# Nanobody substitutions against a DUF4160 domain-containing protein from Cytophagaceae

Target: MPTIFRKQGWRVFFYSNEGNEQMHIHAIKGETEVKYWISQKLNMISYANSFNLKPMQQREIEELLIEQLPRIIKTWNNYFNFYQ

Starting nanobody, numbered sequentially like the target: QVQLQESGGGLVQAGGSLRLSCAASGHTSRIFAIGWFRQAPGKEREFVGAINLLNGDTSYADSVKDRFTISRDNAKNTVYLEMNNLKPEDTAVYYCAATIVIRDDLSIPEWYNYWGQGTQVTVSS

The predicted pose of the binder on its target:
Amino acid sequence: MPTIFRKQGWRVFFYSNEGNEQMHIHAIKGETEVKYWISQKLNMISYANSFNLKPMQQREIEELLIEQLPRIIKTWNNYFNFYQ
Amino acid sequence: QVQLQESGGGLVQAGGSLRLSCAASGHTSRIFAIGWFRQAPGKEREFVGAINLLNGDTSYADSVKDRFTISRDNAKNTVYLEMNNLKPEDTAVYYCAATIVIRDDLSIPEWYNYWGQGTQVTVSS
């Protein structure tokens, strides 16, 4: 489970066996879990699913993900090496 | 960070018209959609309408859809709310809000990441 970054109690990562799926991340903070899809084409994110996510936490993680989006895209692409 | 500033509020007689502006600044390329909400004293904040900035689609609450129009000027990073045939029940503080996440339903205030400070609209009978 490669970690992309840790910030504000969130750990943002992906699973090493999910490289064939659409680009996405998982984030955890305590008992809270959330998944977002990443659109590299649009440079945007969309909600996928969550467990125990409150509205304030949702806005918090969304702002962190958008701030870090270039890092997320680069880390995903470097790790999965899709073309080779 | 995205900052939003409403302007154009004021006092207007019933049946009149008013145009509100929502000027966006900061990281505006991150904005997926702009929504308009309003709140009257003692009431919950309610959805007025929204514009998807990727495709220009608009949506409106039923109570306003034949009277209000949302438009944009991309060169100025500004969204407008044109309000026609105003009624006393349209009296409220009007807020614009931005979401930075792709959403199918733009009427949910909890999904908006950034909010303006509001502008007062008062419609006298």

All structures and binding effects here are computed and would need experiments to confirm them.

## CDR1 and CDR3 along the target's strand and helix

In the starting design, our baseline, the binder's Phe32 rests on target Met44, and its Val101 meets target Ile45, Ser46 and Glu62. Does the binder attach better after Phe32Ile+Val101Ile?

No, it is predicted to attach far less well, and no reliable bound arrangement emerges. Losing a ring or crowding the strand could be responsible, but the pair cannot be separated.

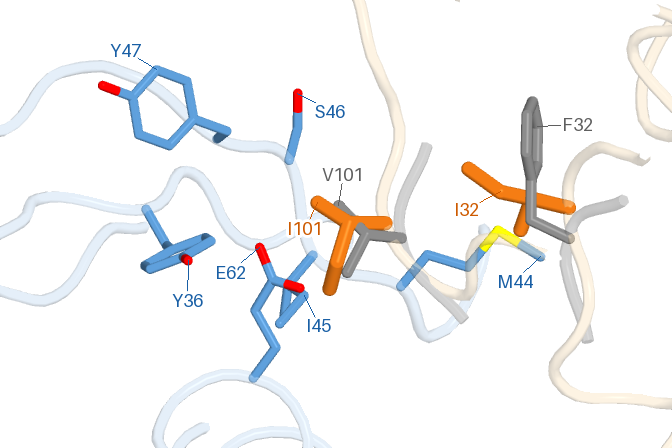
Phe32Ile+Val101Ile near target Met44, Ile45, Ser46 and Glu62, with old side chains gray, new ones orange and target residues blue. Here and below, any dashes link polar atoms that lie close in one sampled model; the discussion ignores those that don't recur across predictions.

The binder's Ile100 lies against Glu63 and Ile66 on the target's helix. How would Ile100Asn change the interaction?

It is expected to weaken it. The binder's placement becomes uncertain, perhaps because a polar amide is a poor partner for nonpolar Ile66.

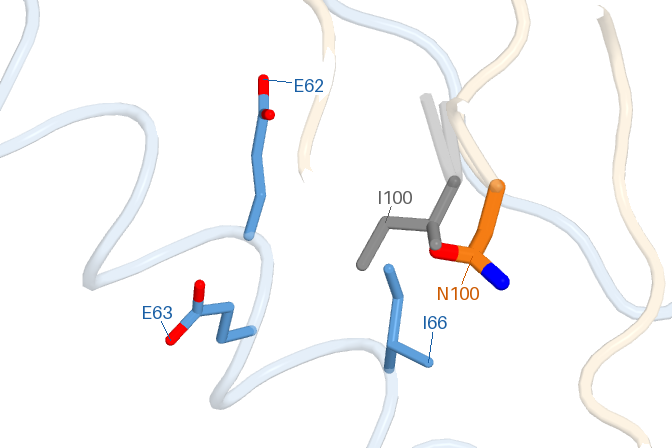
Ile100Asn with target Glu62, Glu63 and Ile66.

Arg30, in CDR1, also touches target Ile66. Would Arg30Trp be preferred over the baseline?

Yes, it is predicted to bind far better and becomes the baseline. Tryptophan covers both Ile66 and Glu67, its broad ring probably burying more of the helix. The binder's Gln1 and Tyr114 also gain hydrogen bonds to target Glu63, while its Ile100 trades Glu63 for Glu62.

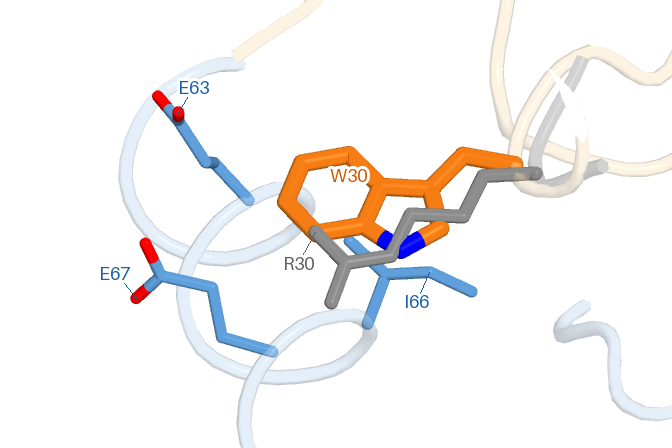
Arg30Trp with target Glu63, Ile66 and Glu67.

## The latter part of CDR3

The binder's Trp111 only grazes target Gln58. Would binding be better or worse after Trp111Tyr?

Neither: predicted binding is similar, so the baseline stays. Tyrosine makes no lasting contact, suggesting that the larger ring contributes little.

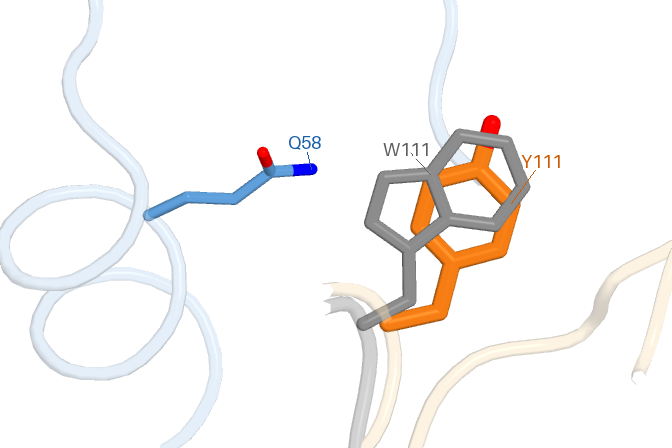
Trp111Tyr with target Gln58.

The binder's Tyr114 hydrogen-bonds to target Glu63. What is the verdict on Tyr114Ser?

The model finds it detrimental. Position 114 loses touch with the target, although binder Ile100 regains Glu63. Serine has a hydroxyl too, but is probably too short to reach the helix.

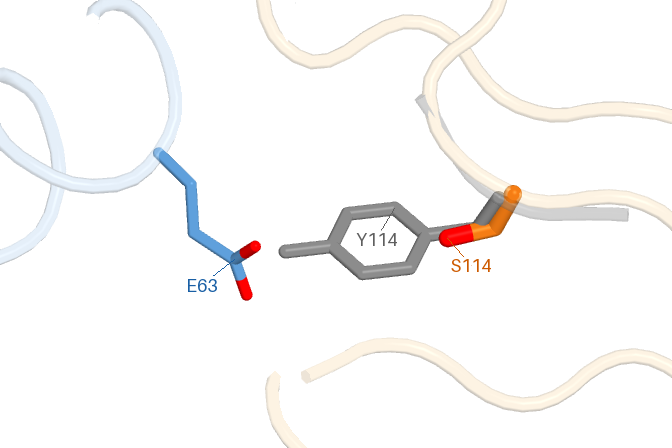
Tyr114Ser with target Glu63.

The binder's Glu110 leans on target Pro55 and makes a backbone hydrogen bond with Arg59. Is Glu110Asp favourable?

Yes, predicted binding improves, and the substitution is carried forward. Aspartate keeps both contacts, while target Glu63 loses its hydrogen bonds to binder Gln1 and Tyr114 and regains Ile100. These contacts do not explain the gain, though a shorter acid may be easier to hold in place.

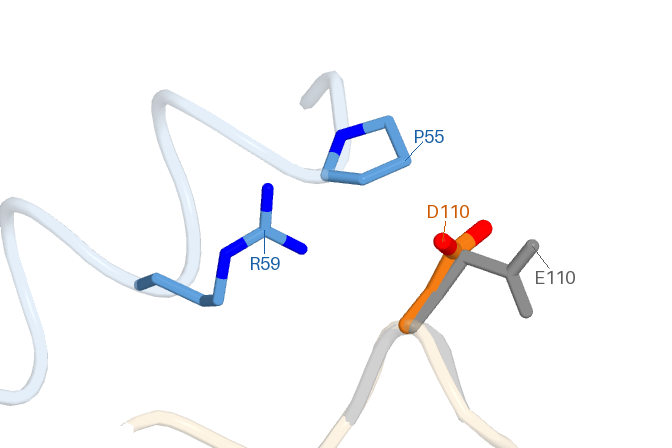
Glu110Asp with target Pro55 and Arg59.

## The body of CDR3 and its CDR1 neighbours

The binder's Thr99 has no persistent contact with the target. Does Thr99Asp help it attach?

No, modelled binding is about as before, and Thr99 stays. Aspartate makes no steady contact either, which probably explains the indifference. Binder Leu54 loses target Leu42 at no evident cost.

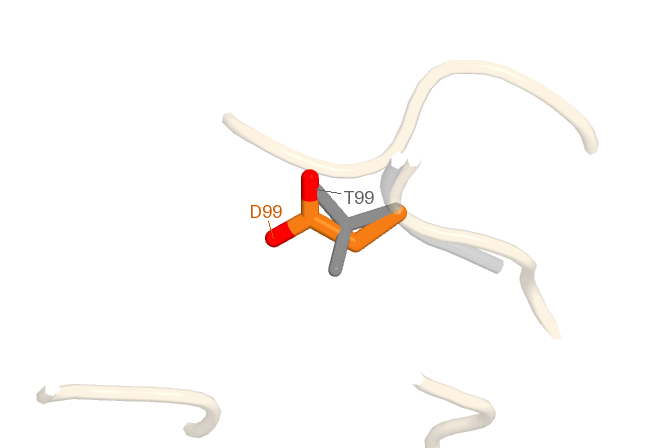
Thr99Asp, with no target residue close enough to draw.

The binder's Phe32 touches target Met44. Its Ile102 lies along Met44, Ile45 and Ser46, hydrogen-bonding backbone to backbone with Ile45. How would Phe32Val+Ile102Thr change the interaction?

It would weaken it greatly, by the prediction. Val32 still touches Met44, and Thr102 even adds a backbone bond to target Tyr47, but nestles only against Ser46. Other contacts shift too. Less nonpolar cover over Met44 and Ile45 is a plausible cause, though neither substitution is isolated.

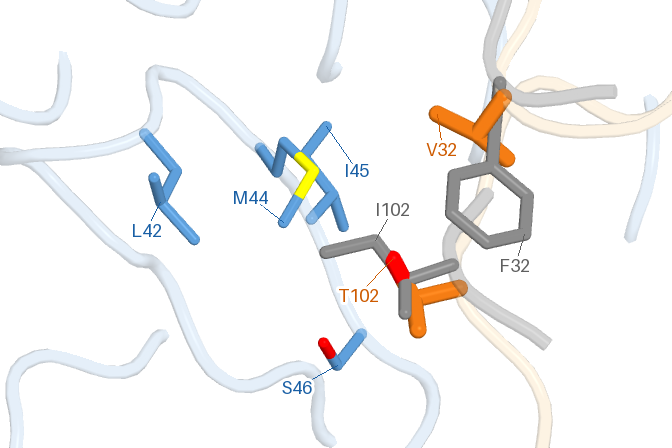
Phe32Val+Ile102Thr with target Leu42, Met44, Ile45 and Ser46.

The binder's Ile100 now touches target Glu62, Glu63 and Ile66. Would Ile100Val be preferred?

No, neither is predicted to bind better, so isoleucine remains. Valine keeps only Ile66, and binder Asp110 gains a salt bridge to target Arg59. Set beside the asparagine result, this suggests that nonpolar contact with Ile66 matters most here.

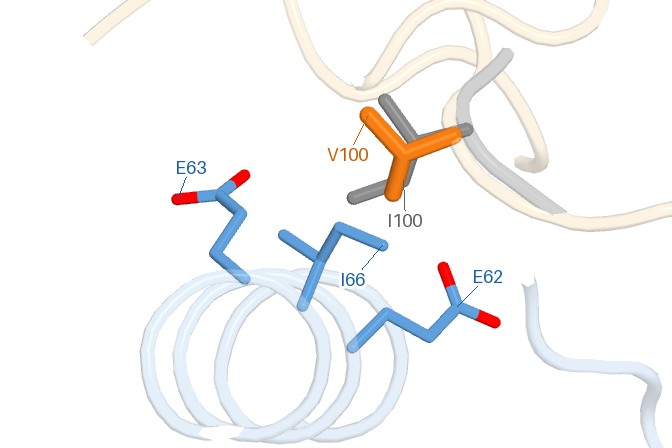
Ile100Val with target Glu62, Glu63 and Ile66.

The binder's Ile108 makes no sustained target contact. Is binding better or worse after Ile108Ser?

It is expected to be similar, and the baseline stands. Serine also stays clear of the target, presumably why such a different side chain is tolerated.

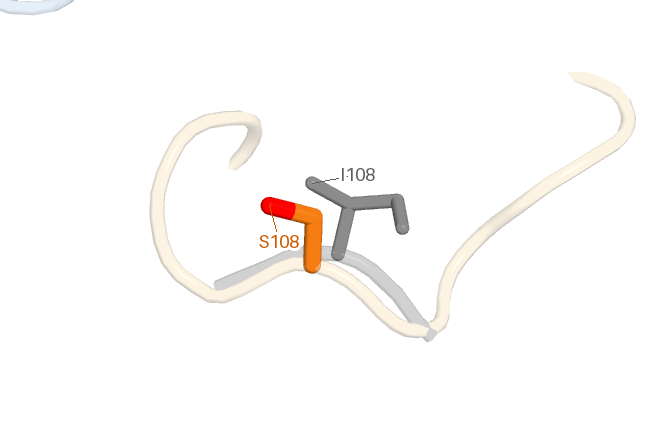
Ile108Ser, with no target residue near enough to show.

## Around the target's Ile66

The binder's Trp30 covers target Ile66 and Glu67, while its Ile100 meets Glu62, Glu63 and Ile66. What is the verdict on Trp30Tyr+Ile100Tyr?

It is strongly detrimental in the model. Tyr30 exchanges Glu67 for target Asn43, and Tyr100 retains only Ile66. Polar bonds gained by binder Asp110 and Tyr114 do not compensate. Two tyrosines may fit poorly around Ile66, but either alone could cause the loss.

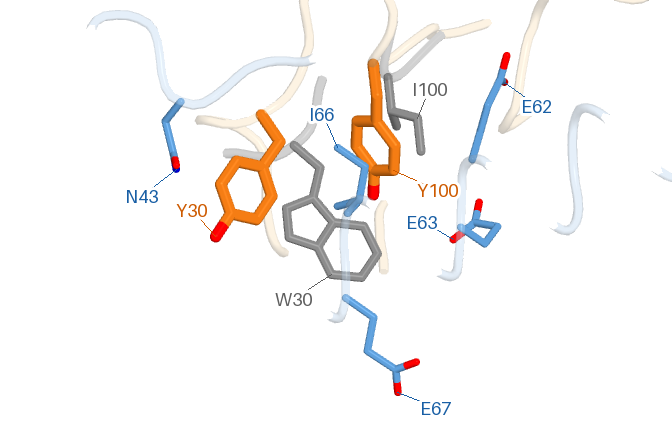
Trp30Tyr+Ile100Tyr with target Asn43, Glu62, Glu63, Ile66 and Glu67.

With the binder's Trp30 again spanning target Ile66 and Glu67, is Trp30Met favourable?

No, it is predicted to be very unfavourable. Methionine touches only Ile66, and binder Ile100 loses target Glu62. Arginine, tyrosine and methionine all miss Glu67, suggesting that tryptophan's breadth counts for more than nonpolar character alone.

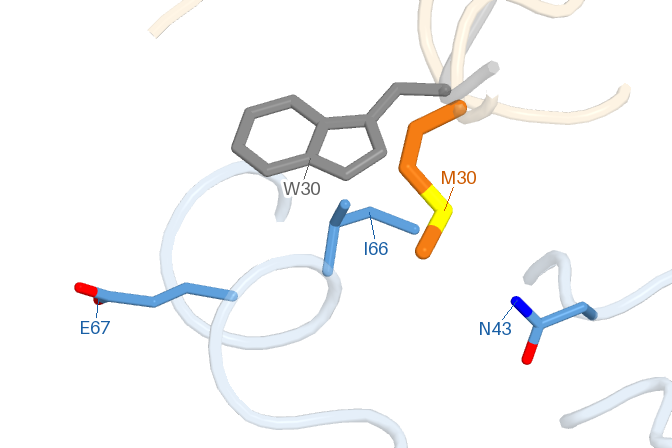
Trp30Met with target Asn43, Ile66 and Glu67.

## CDR2 and CDR3 across the interface

Leu54, in CDR2, contacts target Leu42 and Met44, while the binder's Trp111 brushes Gln58. Does the binder attach better after Leu54Val+Trp111Asp?

Yes, it is predicted to attach better, and both substitutions enter the baseline. Val54 keeps only Met44, and Asp111 hydrogen-bonds to Gln58. Binder Asp110 gains a salt bridge to target Arg59, and Tyr114 bonds to Glu63 again as Ile100 leaves it. A small acid may suit this polar patch, but the credit belongs to the pair.

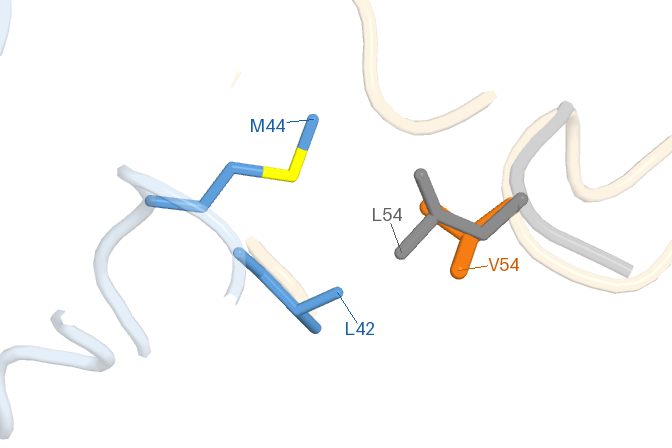
Leu54Val with target Leu42 and Met44.

The binder's Val101 sits against target Ile45, Ser46 and Glu62. How would Val101Leu change the interaction?

It is expected to weaken it severely, leaving no trustworthy model of the complex. Both designs that enlarge Val101 end this way, which suggests a tight space between strand and helix.

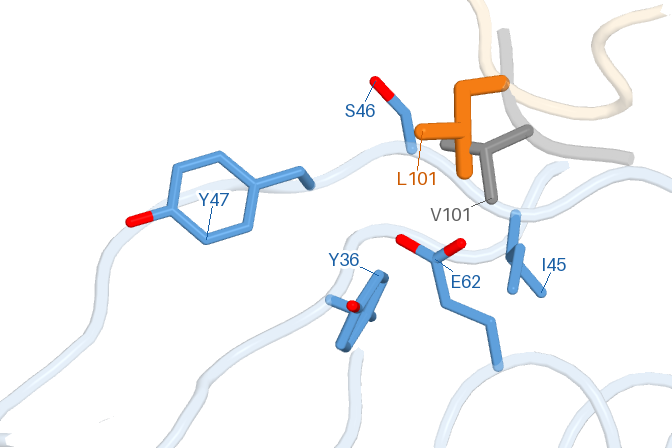
Val101Leu with target Tyr36, Ile45, Ser46, Tyr47 and Glu62.

The binder's Tyr114 both rests against and hydrogen-bonds to target Glu63. Would Tyr114Phe be preferred?

No, the two are predicted to bind about equally, and tyrosine stays. Phenylalanine loses the hydrogen bond but still lies against Glu63, now joined by binder Ile100 and Asn113. Given the serine result, the ring seems more useful than the hydroxyl.

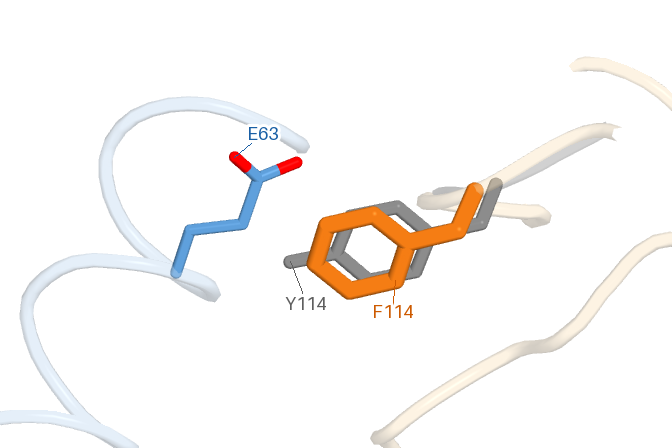
Tyr114Phe with target Glu63.

The binder's Asn113 hydrogen-bonds to target Glu62. Would binding be better or worse after Asn113Leu?

Much worse, according to the model. Leucine cannot make that side-chain bond and instead meets target Gln58 and Arg59, while binder Asp110 loses all its contacts with Pro55 and Arg59. The leucine probably disrupts this whole polar cluster.

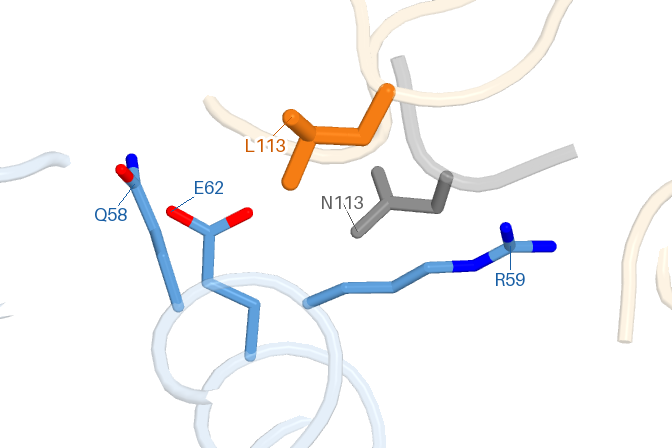
Asn113Leu with target Gln58, Arg59 and Glu62.

The binder's Ile31 skims target Met44, and its Ile102 lines Met44, Ile45 and Ser46. What is the verdict on Ile31Thr+Ile102Arg?

It is predicted to be highly detrimental. Thr31 still skims Met44, but Arg102 keeps only the backbone bond to Ile45, and binder Tyr114 loses its hydrogen bond. As with threonine at 102, lost nonpolar contact is the likely cause, though again two substitutions come together.

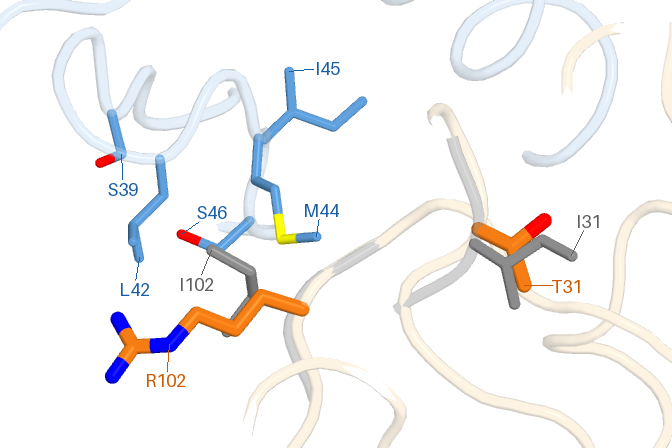
Ile31Thr+Ile102Arg with target Ser39, Leu42, Met44, Ile45 and Ser46.

The binder's Asp110 touches target Pro55 and holds Arg59 by a backbone hydrogen bond and a salt bridge, while its Asp111 bonds to Gln58. Is Asp110Glu+Asp111Tyr favourable?

No, predicted binding falls, and both aspartates stay. Glu110 only brushes Arg59, and Tyr111 makes no steady contact. The result fits the earlier preference for aspartate at 110, although the share due to position 111 is unknown.

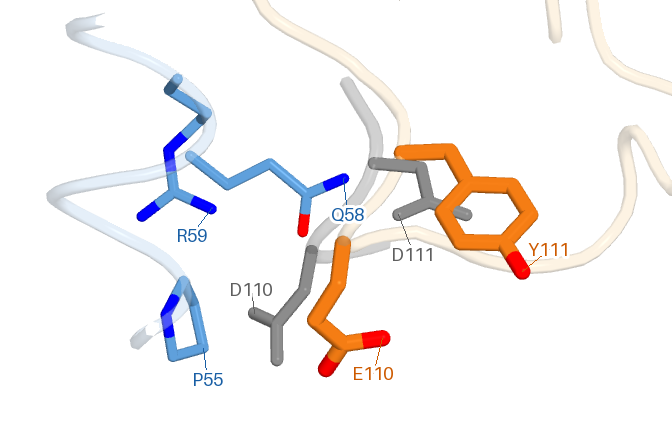
Asp110Glu+Asp111Tyr with target Pro55, Gln58 and Arg59.

## The whole interface

The best design overall carries Arg30Trp+Leu54Val+Glu110Asp+Trp111Asp. It is predicted to bind far better than the start, with a confidently modelled interface.

Final sequence: QVQLQESGGGLVQAGGSLRLSCAASGHTSWIFAIGWFRQAPGKEREFVGAINLVNGDTSYADSVKDRFTISRDNAKNTVYLEMNNLKPEDTAVYYCAATIVIRDDLSIPDDYNYWGQGTQVTVSS

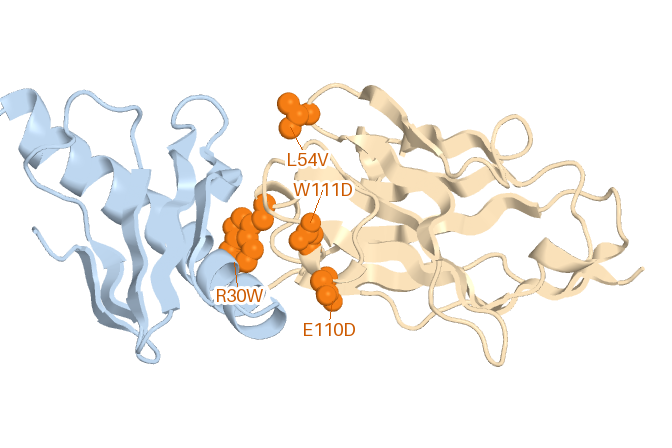
The final complex, with the target pale blue, the binder pale orange and side chains that differ from the start as orange spheres.

On the target's helix, the predictions favor tryptophan at binder position 30, covering Ile66 and Glu67, with isoleucine or valine at 100 and an aromatic ring at 114. Along the target's Met44 to Ser46 strand, they favor a compact Val101 and a nonpolar Ile102 that pairs its backbone with Ile45. Binder Phe32 and Val54 add cover over Met44, although positions 32, 54 and 102 are never varied alone.

The target's polar patch appears to want short polar partners: Asp110 for Arg59, Asn113 for Glu62 and possibly Asp111 for Gln58. Binder Arg103 also forms a salt bridge with Glu62, but its importance is untested. Positions 99 and 108 tolerate the substitutions tried.

The predictions favor designs that avoid shrinking Trp30 or enlarging Val101, and that keep asparagine out of position 100, leucine out of 113, serine out of 114 and, less certainly, polar side chains out of 102.